The starting design is a 114-residue nanobody set against a largely helical face of a minor capsid protein from Coriobacteriia, possibly one domain of that protein.

Target sequence: MSQPKITVDLKAIEAAYSPAALRKRQAAFAQRVGFDMRKHVPEDEGTLRDSMDVASDYENGQIIWDTPYAKRVYNADNVRTVKNVNAAPQWGEVAKAEKVDSWRTMAGKLCGIDGAGSMTIGEAE

Starting nanobody: QVQLVESGGGLVQAEGSLRLSCLVSGDLFSLFPVGWYRQAPGKQREFVARIYFDGETEYADSVRGRFTISKDNSKKTLYLQMGSLQPEDTAVYYCRLYAVPDYWGQGTQVTVSS

Here is the predicted structure of the unmutated complex.
Amino acid sequence: MSQPKITVDLKAIEAAYSPAALRKRQAAFAQRVGFDMRKHVPEDEGTLRDSMDVASDYENGQIIWDTPYAKRVYNADNVRTVKNVNAAPQWGEVAKAEKVDSWRTMAGKLCGIDGAGSMTIGEAE
Amino acid sequence: QVQLVESGGGLVQAEGSLRLSCLVSGDLFSLFPVGWYRQAPGKQREFVARIYFDGETEYADSVRGRFTISKDNSKKTLYLQMGSLQPEDTAVYYCRLYAVPDYWGQGTQVTVSS
Repeated sequence: MSQPKITVDLKAIEAAYSPAALRKRQAAFAQRVGFDMRKHVPEDEGTLRDSMDVASDYENGQIIWDTPYAKRVYNADNVRTVKNVNAAPQWGEVAKAEKVDSWRTMAGKLCGIDGAGSMTIGEAE
Repeated sequence: QVQLVESGGGLVQAEGSLRLSCLVSGDLFSLFPVGWYRQAPGKQREFVARIYFDGETEYADSVRGRFTISKDNSKKTLYLQMGSLQPEDTAVYYCRLYAVPDYWGQGTQVTVSS
């Protein structure tokens, strides 16, 4: 892959929300996941960390870091931790290992499972 | 049309306290992160604090322990309780809604004298 691109998908829940409202919820979910991943991005590279907001397509669940060296840093054996002790290569996988259960809870809240009746997480749109 | 309106800024003596508010219009407030940034004269805008839709918070190291971010979804209002204020906290404080795209307020001036 040319740059780190992590796709998350909040399956469409049609009963409770318009298409526009669903897109906003999908964007909110992707952005929240992106912030959890960002906690592990090396801070020595402020441009790398900041590229997430510019390069990502949150409405389509795509979280992207786009600098000339993003692929190398993501796939490195190790990264500097001087300015961010939580920094790690493969920061998407690190965040997933820590947060996946909380992300599932967030998805349920964003999709209104308690208020939506027959909605399920994972239904394709 | 999302609008963010800050209030609560002013002049305060060192070691004093101040509470900032940011009223956010529209339906996006409860979904997206909201936060505070500040900009002192001649400096870059810097992160102060952020609160997520689930209540998790983050703070800049320079304000941790002295500032508290909170929000009230029913009033669509973001708050920043600032305690133990120092002259270095003097800045224009901006609220930000991390929607797609981002929205920013116009800022409120906080001046700490000693």

Residues are numbered sequentially along each chain, not by an antibody scheme. Every structure and binding outcome here is a computed prediction, and nothing was measured.

In CDR1, the binder's L28 rests on target K24, and its F32 on target A27 and A28. In CDR2, R50 and Y52 lie against target F35, Y52 also meets target R32, and F53 covers target M106 and L110. The binder's acidic D54, E56 and E58 form salt bridges among target R32, K39 and K99. In CDR3, R96 pairs with target D53, Y98 touches target Q31 and F35, and V100 sits on target Y58. Each mutant is built on the baseline, the best design up to that point, and compared with it.

The mutant L28V/R96Y is far less likely to bind, by the model, than the starting design. It shortens the CDR1 leucine on target K24 and removes the CDR3 charge paired with target D53. No reliable pose emerges, and either swap could be responsible.

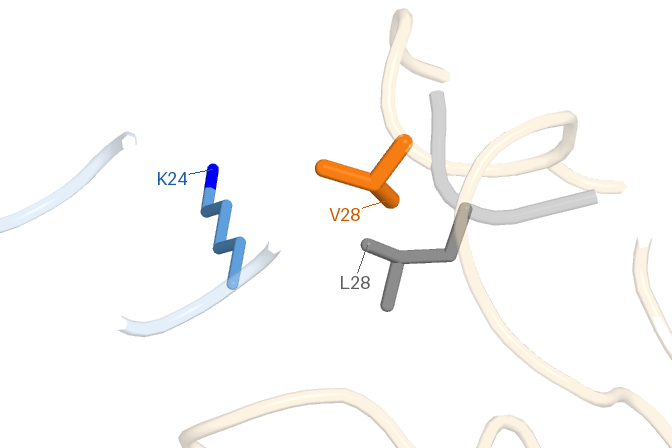
L28V beside target K24, with the old side chain in gray, the new one in orange and the target in blue. Throughout, dashed lines are the polar contacts of just the one model drawn; the text goes by what most predictions agree on, which may be fewer bonds.

F32N/R96F is much inferior by the score. A small polar amide replaces the ring on target A27 and A28, and the model cannot place the binder with confidence. Both mutants so far give up the salt bridge to target D53, which suggests that it matters, though neither tests it alone.

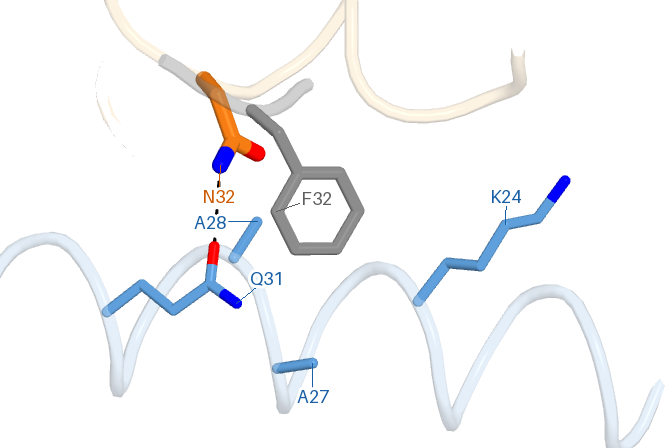
F32N with target K24, A27, A28 and Q31.

With P33W/Y52H, the predicted chance of binding falls sharply. The binder's P33 only grazes target Q31 and F35, so tryptophan may not have room, while histidine offers target R32 and F35 a smaller ring than tyrosine. Without a settled pose, both explanations remain inferences.

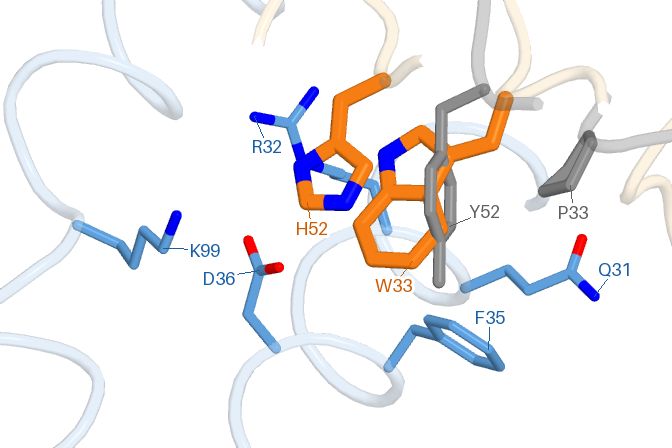
P33W/Y52H with target Q31, R32, F35, D36 and K99.

F32L/Y98L scores far below the baseline. The swaps keep hydrophobic character but remove two rings, one from target A27 and A28 and one from target F35. The pose becomes uncertain, so leucine appears a poor substitute at one or both sites.

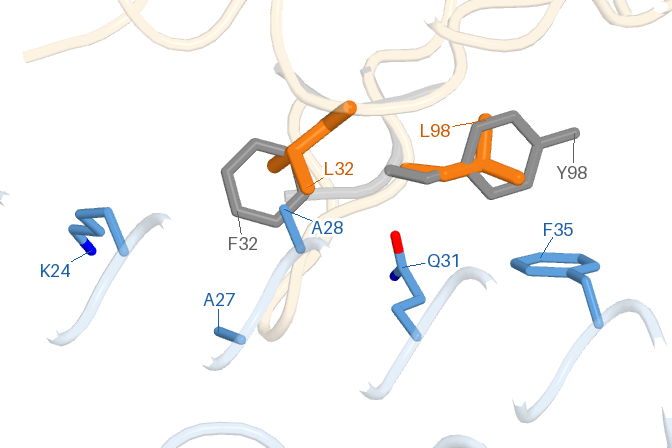
F32L/Y98L laid onto the baseline pose, with target K24, A27, A28, Q31 and F35.

The single swap L31Q makes binding much less likely, by the model, and leaves no dependable pose. This CDR1 leucine only brushes target R25, A28 and L110, so its contacts do not explain so large an effect. It may help shape the loop.

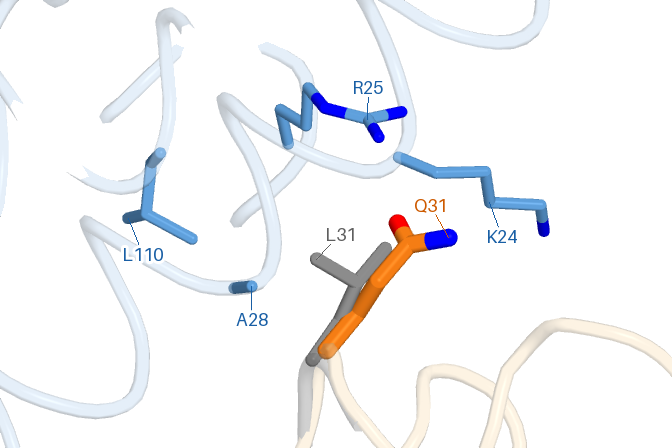
L31Q laid onto the baseline pose, with target K24, R25, A28 and L110.

V100K is superior by the score and becomes the baseline. Where the CDR3 valine leaned on target Y58, lysine hydrogen-bonds to the backbone of target D53, V54 and S56. A long side chain ending in an amine plausibly suits these carbonyls and their acidic surroundings. The binder's D54 also gains contact with target M106, although its D102 now lies near the like-charged target D53.

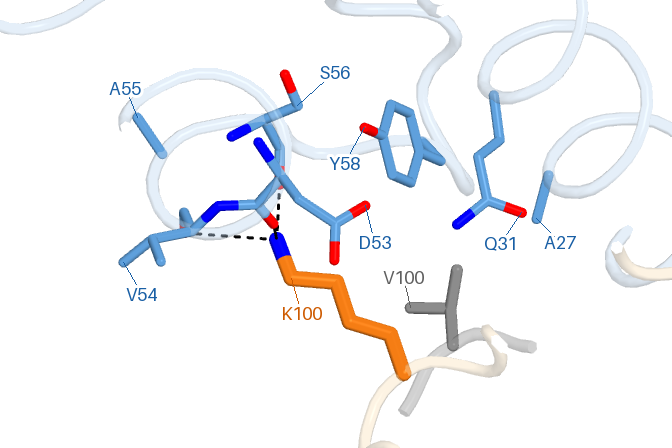
V100K with target D53, V54, S56 and Y58.

F32T/Y98K is more likely to bind, by the model, and both swaps are carried forward. Threonine gives up the packing on target A27 and A28 and makes no lasting contact. The new K98 trades tyrosine's contacts with target Q31 and F35 for a salt bridge to target D53. The pose shifts: the binder's R50 leaves target F35, its E56 and E58 settle against that ring, and E56 is no longer close to the like-charged target D36. The added charge pair is an appealing explanation, but the swaps are not tested separately.

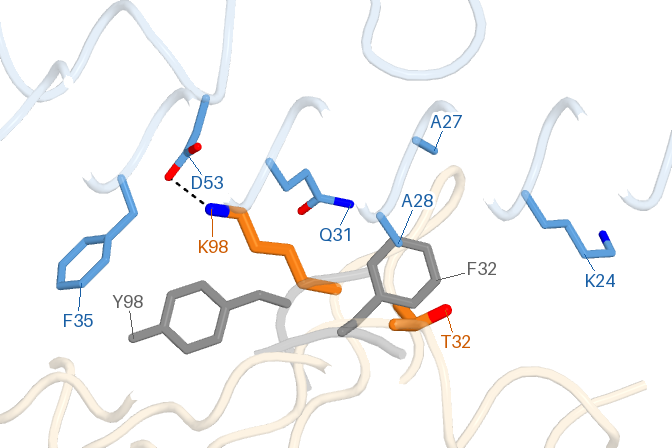
F32T/Y98K with target A27, A28, Q31, F35 and D53.

By the score, D54G/E58A is greatly inferior to this new baseline. In CDR2, D54 pairs with target R32, while E58 lies on target F35 and now pairs with target R38. Removing both acids leaves no credible pose, consistent with this basic stretch of the target needing negative partners.

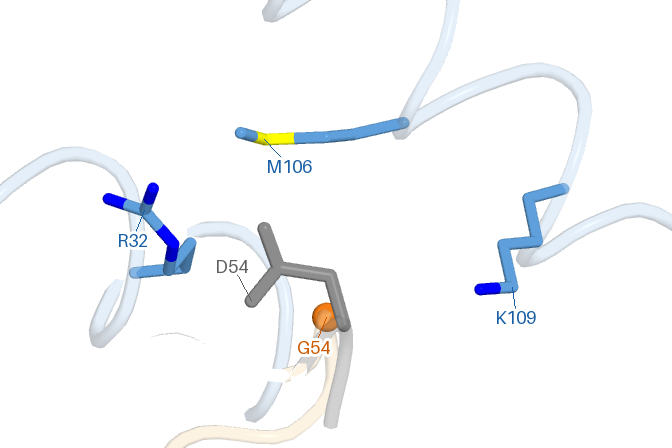
D54G laid onto the baseline pose, with target R32, M106 and K109.

Y52W is far less likely to bind, according to the model. Tryptophan touches the same target Q31, R32 and F35 as tyrosine, but the neighbouring D54 and E56 lose their packing on target R32 and F35, respectively. The larger ring may crowd CDR2. Contacts gained from the binder's D54 to target M106 and from its K100 to the target backbone do not compensate.

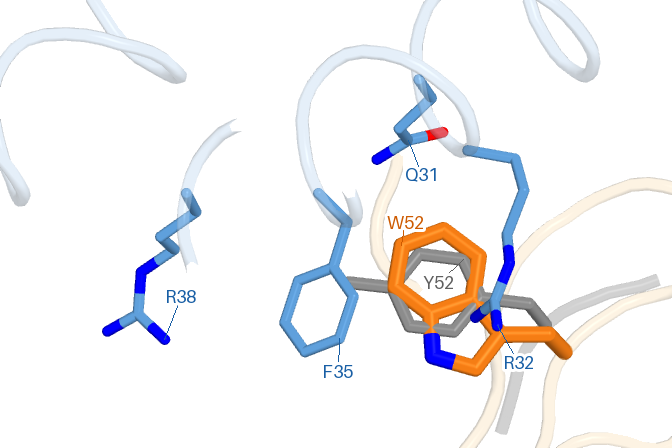
Y52W with target Q31, R32, F35 and R38.

For L28Q/F53M, the score is much worse and the pose is unresolved. The binder's L28 loses its nonpolar tip beside target K24, and a flexible chain replaces the ring seated among target A28, R32, M106 and L110. Either change could loosen the hydrophobic packing.

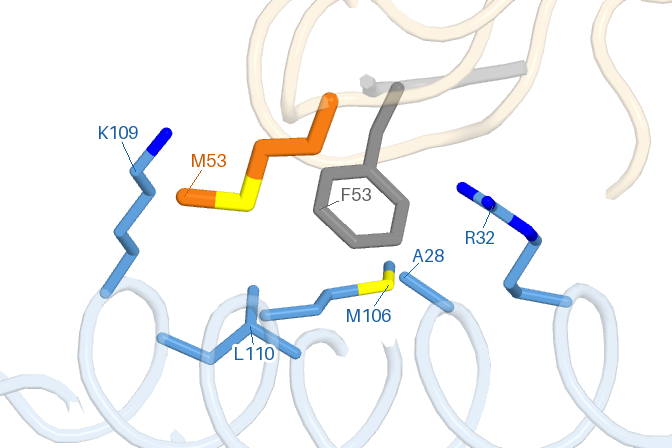
F53M with target A28, R32, M106, K109 and L110.

P33S/A99N raises the modelled likelihood of binding and becomes the baseline. In CDR1, proline merely rested on target Q31, whereas serine hydrogen-bonds to it through both side chain and backbone, the latter probably using the NH that proline lacks. In CDR3, asparagine reaches target K24 with a hydrogen bond where alanine had no stable contact. The binder's T32 also bonds to target Q31 and its K100 pairs with target D57, while its framework D61 comes near the like-charged target E43.

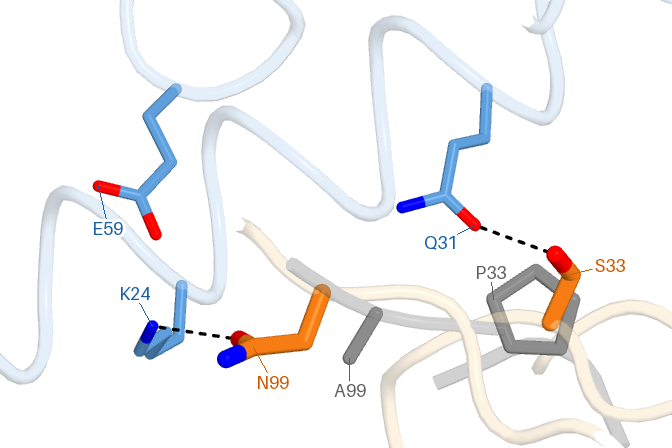
P33S/A99N with target K24, Q31 and E59.

T32F/K98L proves far inferior by the score. The restored phenylalanine only skims target K24 and cannot make threonine's hydrogen bond to target Q31. Leucine stays against target Q31 but loses lysine's bonds to target D53. Although the binder's R50 picks up target D53, its R96 lets go of it and its N99 releases target K24, suggesting a wider disturbance of the polar network.

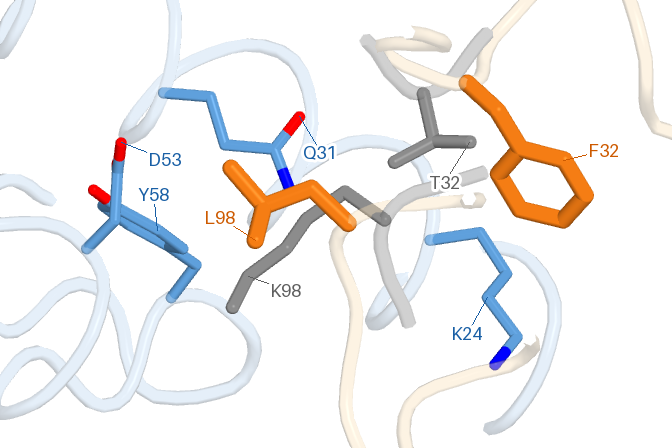
T32F/K98L with target K24, Q31, D53 and Y58.

The model rates S33A/N99A much less likely to bind. The binder's A33 keeps the backbone hydrogen bond to target Q31 but has no hydroxyl, and its A99 cannot bond to target K24. The links from binder T32 to target Q31 and from binder K98 to the charge of target D53 also go. A new backbone bond from K98 to target Q31 is evidently not enough.

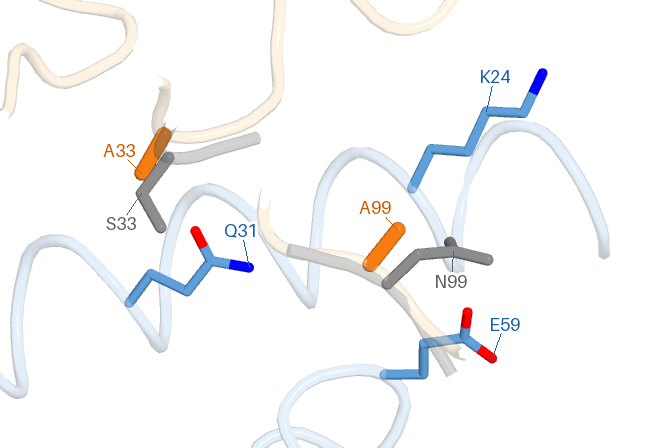
S33A/N99A with target K24, Q31 and E59.

L31Y/Y52V falls far short of the baseline by the score. It enlarges the leucine lying lightly against target K24, A28 and L110, and removes the ring from target Q31, R32 and F35. No convincing pose is found. Each position has already proved sensitive alone, so both may contribute.

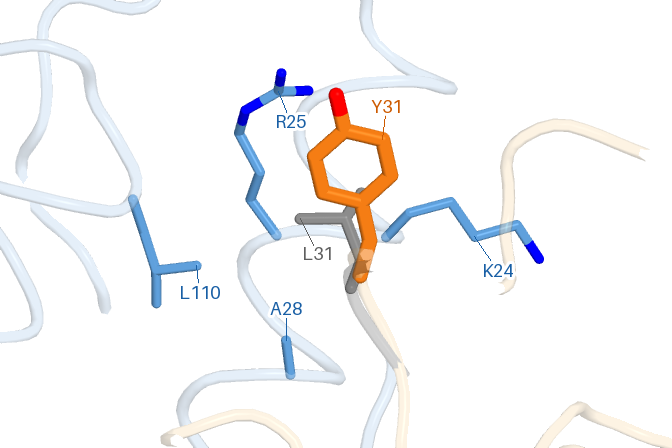
L31Y laid onto the baseline pose, with target K24, R25, A28 and L110.

R50L is less likely to bind, by the model. The swap removes a CDR2 positive charge close to target R38, but leucine finds no lasting contact. The binder's T32 and S33 each lose a hydrogen bond to target Q31, and its R96 loses target D53. Arginine may help position these neighbours, outweighing any repulsion.

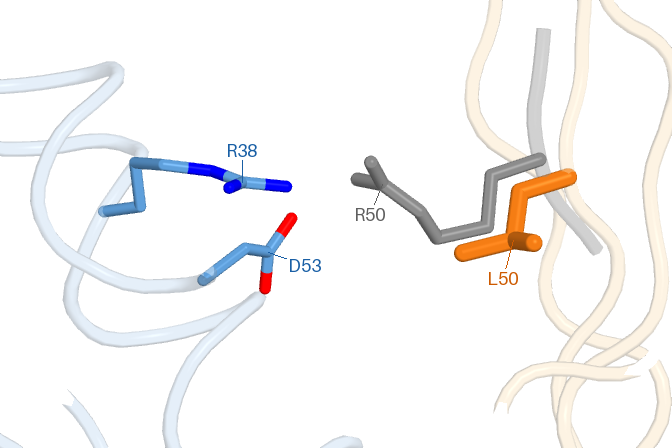
R50L with target R38 and D53.

Y52R/F53Y is inferior by a wide margin in the score, with no trustworthy pose. The first swap brings a positive charge toward target R32, and the second adds a hydroxyl beside the nonpolar target M106 and L110. Both are plausible penalties, and they cannot be separated here.

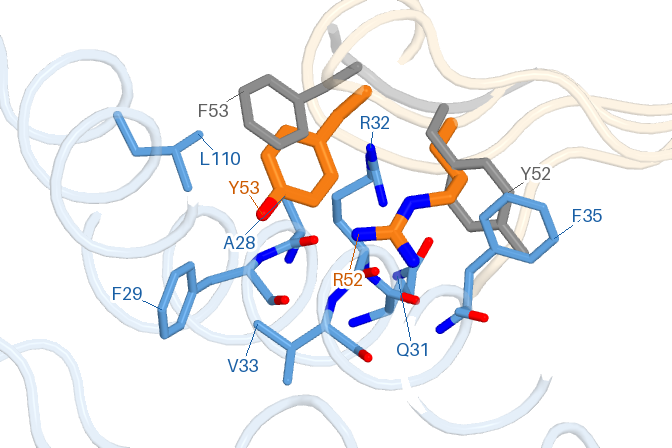
Y52R/F53Y laid onto the baseline pose, with target A28, Q31, R32, F35 and L110.

With E56Y/K100R, binding is much less likely in the model. Tyrosine still lies on target R32 and F35, and arginine retains the salt bridge to target D57, but the binder's N99 loses its bond to target K24. That loss and the removal of an acid from a basic region may contribute, though the contacts explain the size of the drop only partly.

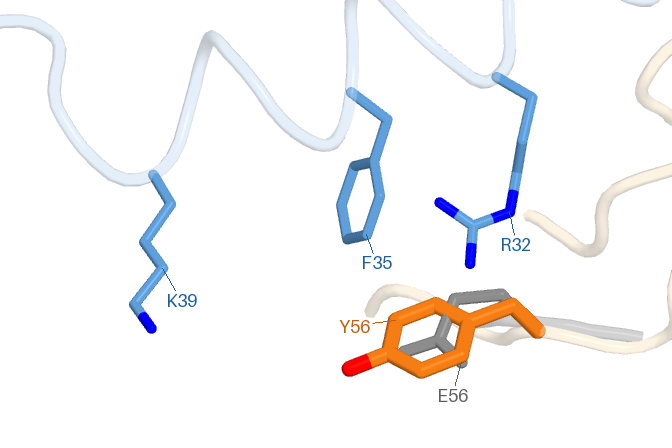
E56Y with target R32, F35 and K39.

The score ranks Y52K/E58S as far inferior. Lysine replaces the CDR2 ring with a positive charge near target R32, and serine gives up glutamate's packing on target F35 and salt bridge to target R38. The model finds no firm placement, perhaps because both swaps make the loop more positive opposite a basic surface.

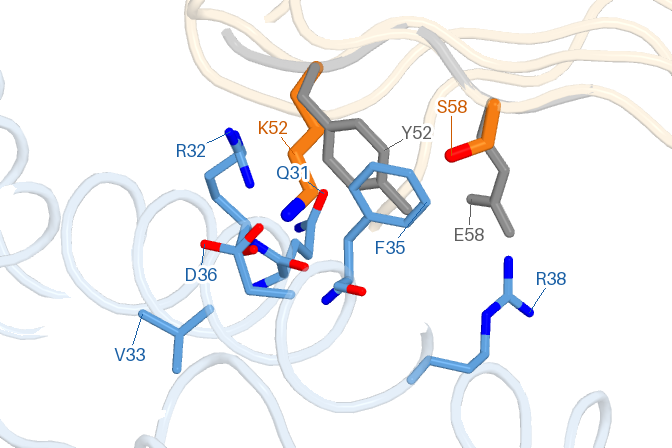
Y52K/E58S laid onto the baseline pose, with target Q31, R32, F35 and R38.

N99V is much less likely to bind, by the model. Valine cannot keep the hydrogen bond to target K24. The binder's T32 and S33 each lose a bond to target Q31, and its R50 replaces R96 as a partner of target D53. As a lone swap, it isolates the value of asparagine, which appears to steady contacts well beyond its own.

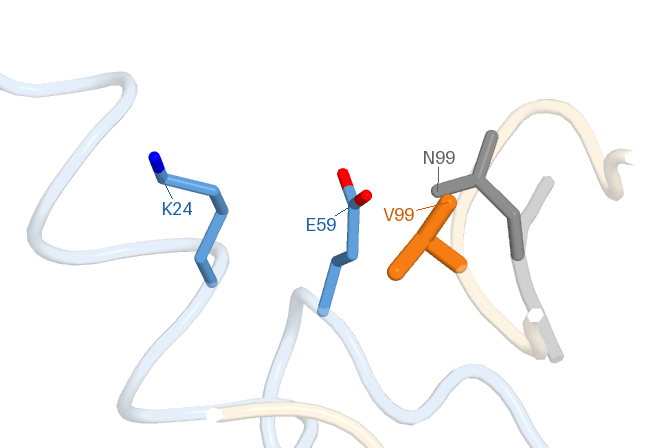
N99V with target K24 and E59.

The best design overall carries F32T/P33S/Y98K/A99N/V100K. It is far superior to the starting design by the score, and its predicted interface is confident.

Final nanobody: QVQLVESGGGLVQAEGSLRLSCLVSGDLFSLTSVGWYRQAPGKQREFVARIYFDGETEYADSVRGRFTISKDNSKKTLYLQMGSLQPEDTAVYYCRLKNKPDYWGQGTQVTVSS

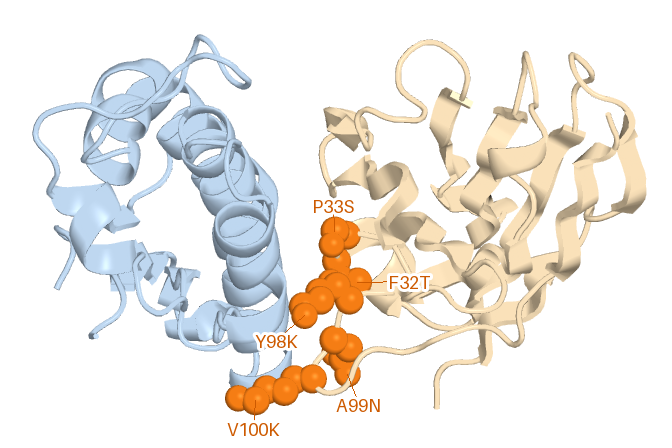
The final complex, with the target in pale blue, the binder in pale orange and the side chains that differ from the start as orange spheres.

Against this target, the predictions favor a binder that matches each patch with its own chemistry. The acidic region around target D53 and D57 is best met by positive CDR3 side chains, here R96, K98 and K100. Target Q31 and K24 suit small hydrogen-bonding partners, supplied by the binder's T32, S33 and N99. In CDR2, the favored arrangement is tyrosine at 52 against target Q31, R32 and F35, phenylalanine at 53 on target M106 and L110, and acids at 54, 56 and 58 along the basic stretch containing target R32 and R38.

The predictions also favor keeping the binder's L31 and R50, despite their sparse contacts, and its L28 on target K24. They argue against enlarging or replacing binder Y52, stripping charge from either loop, and putting nonpolar side chains at binder positions 98 and 99. Single swaps support the preferences at 31, 50, 52, 99 and 100, while the rest depend on paired swaps and are less certain.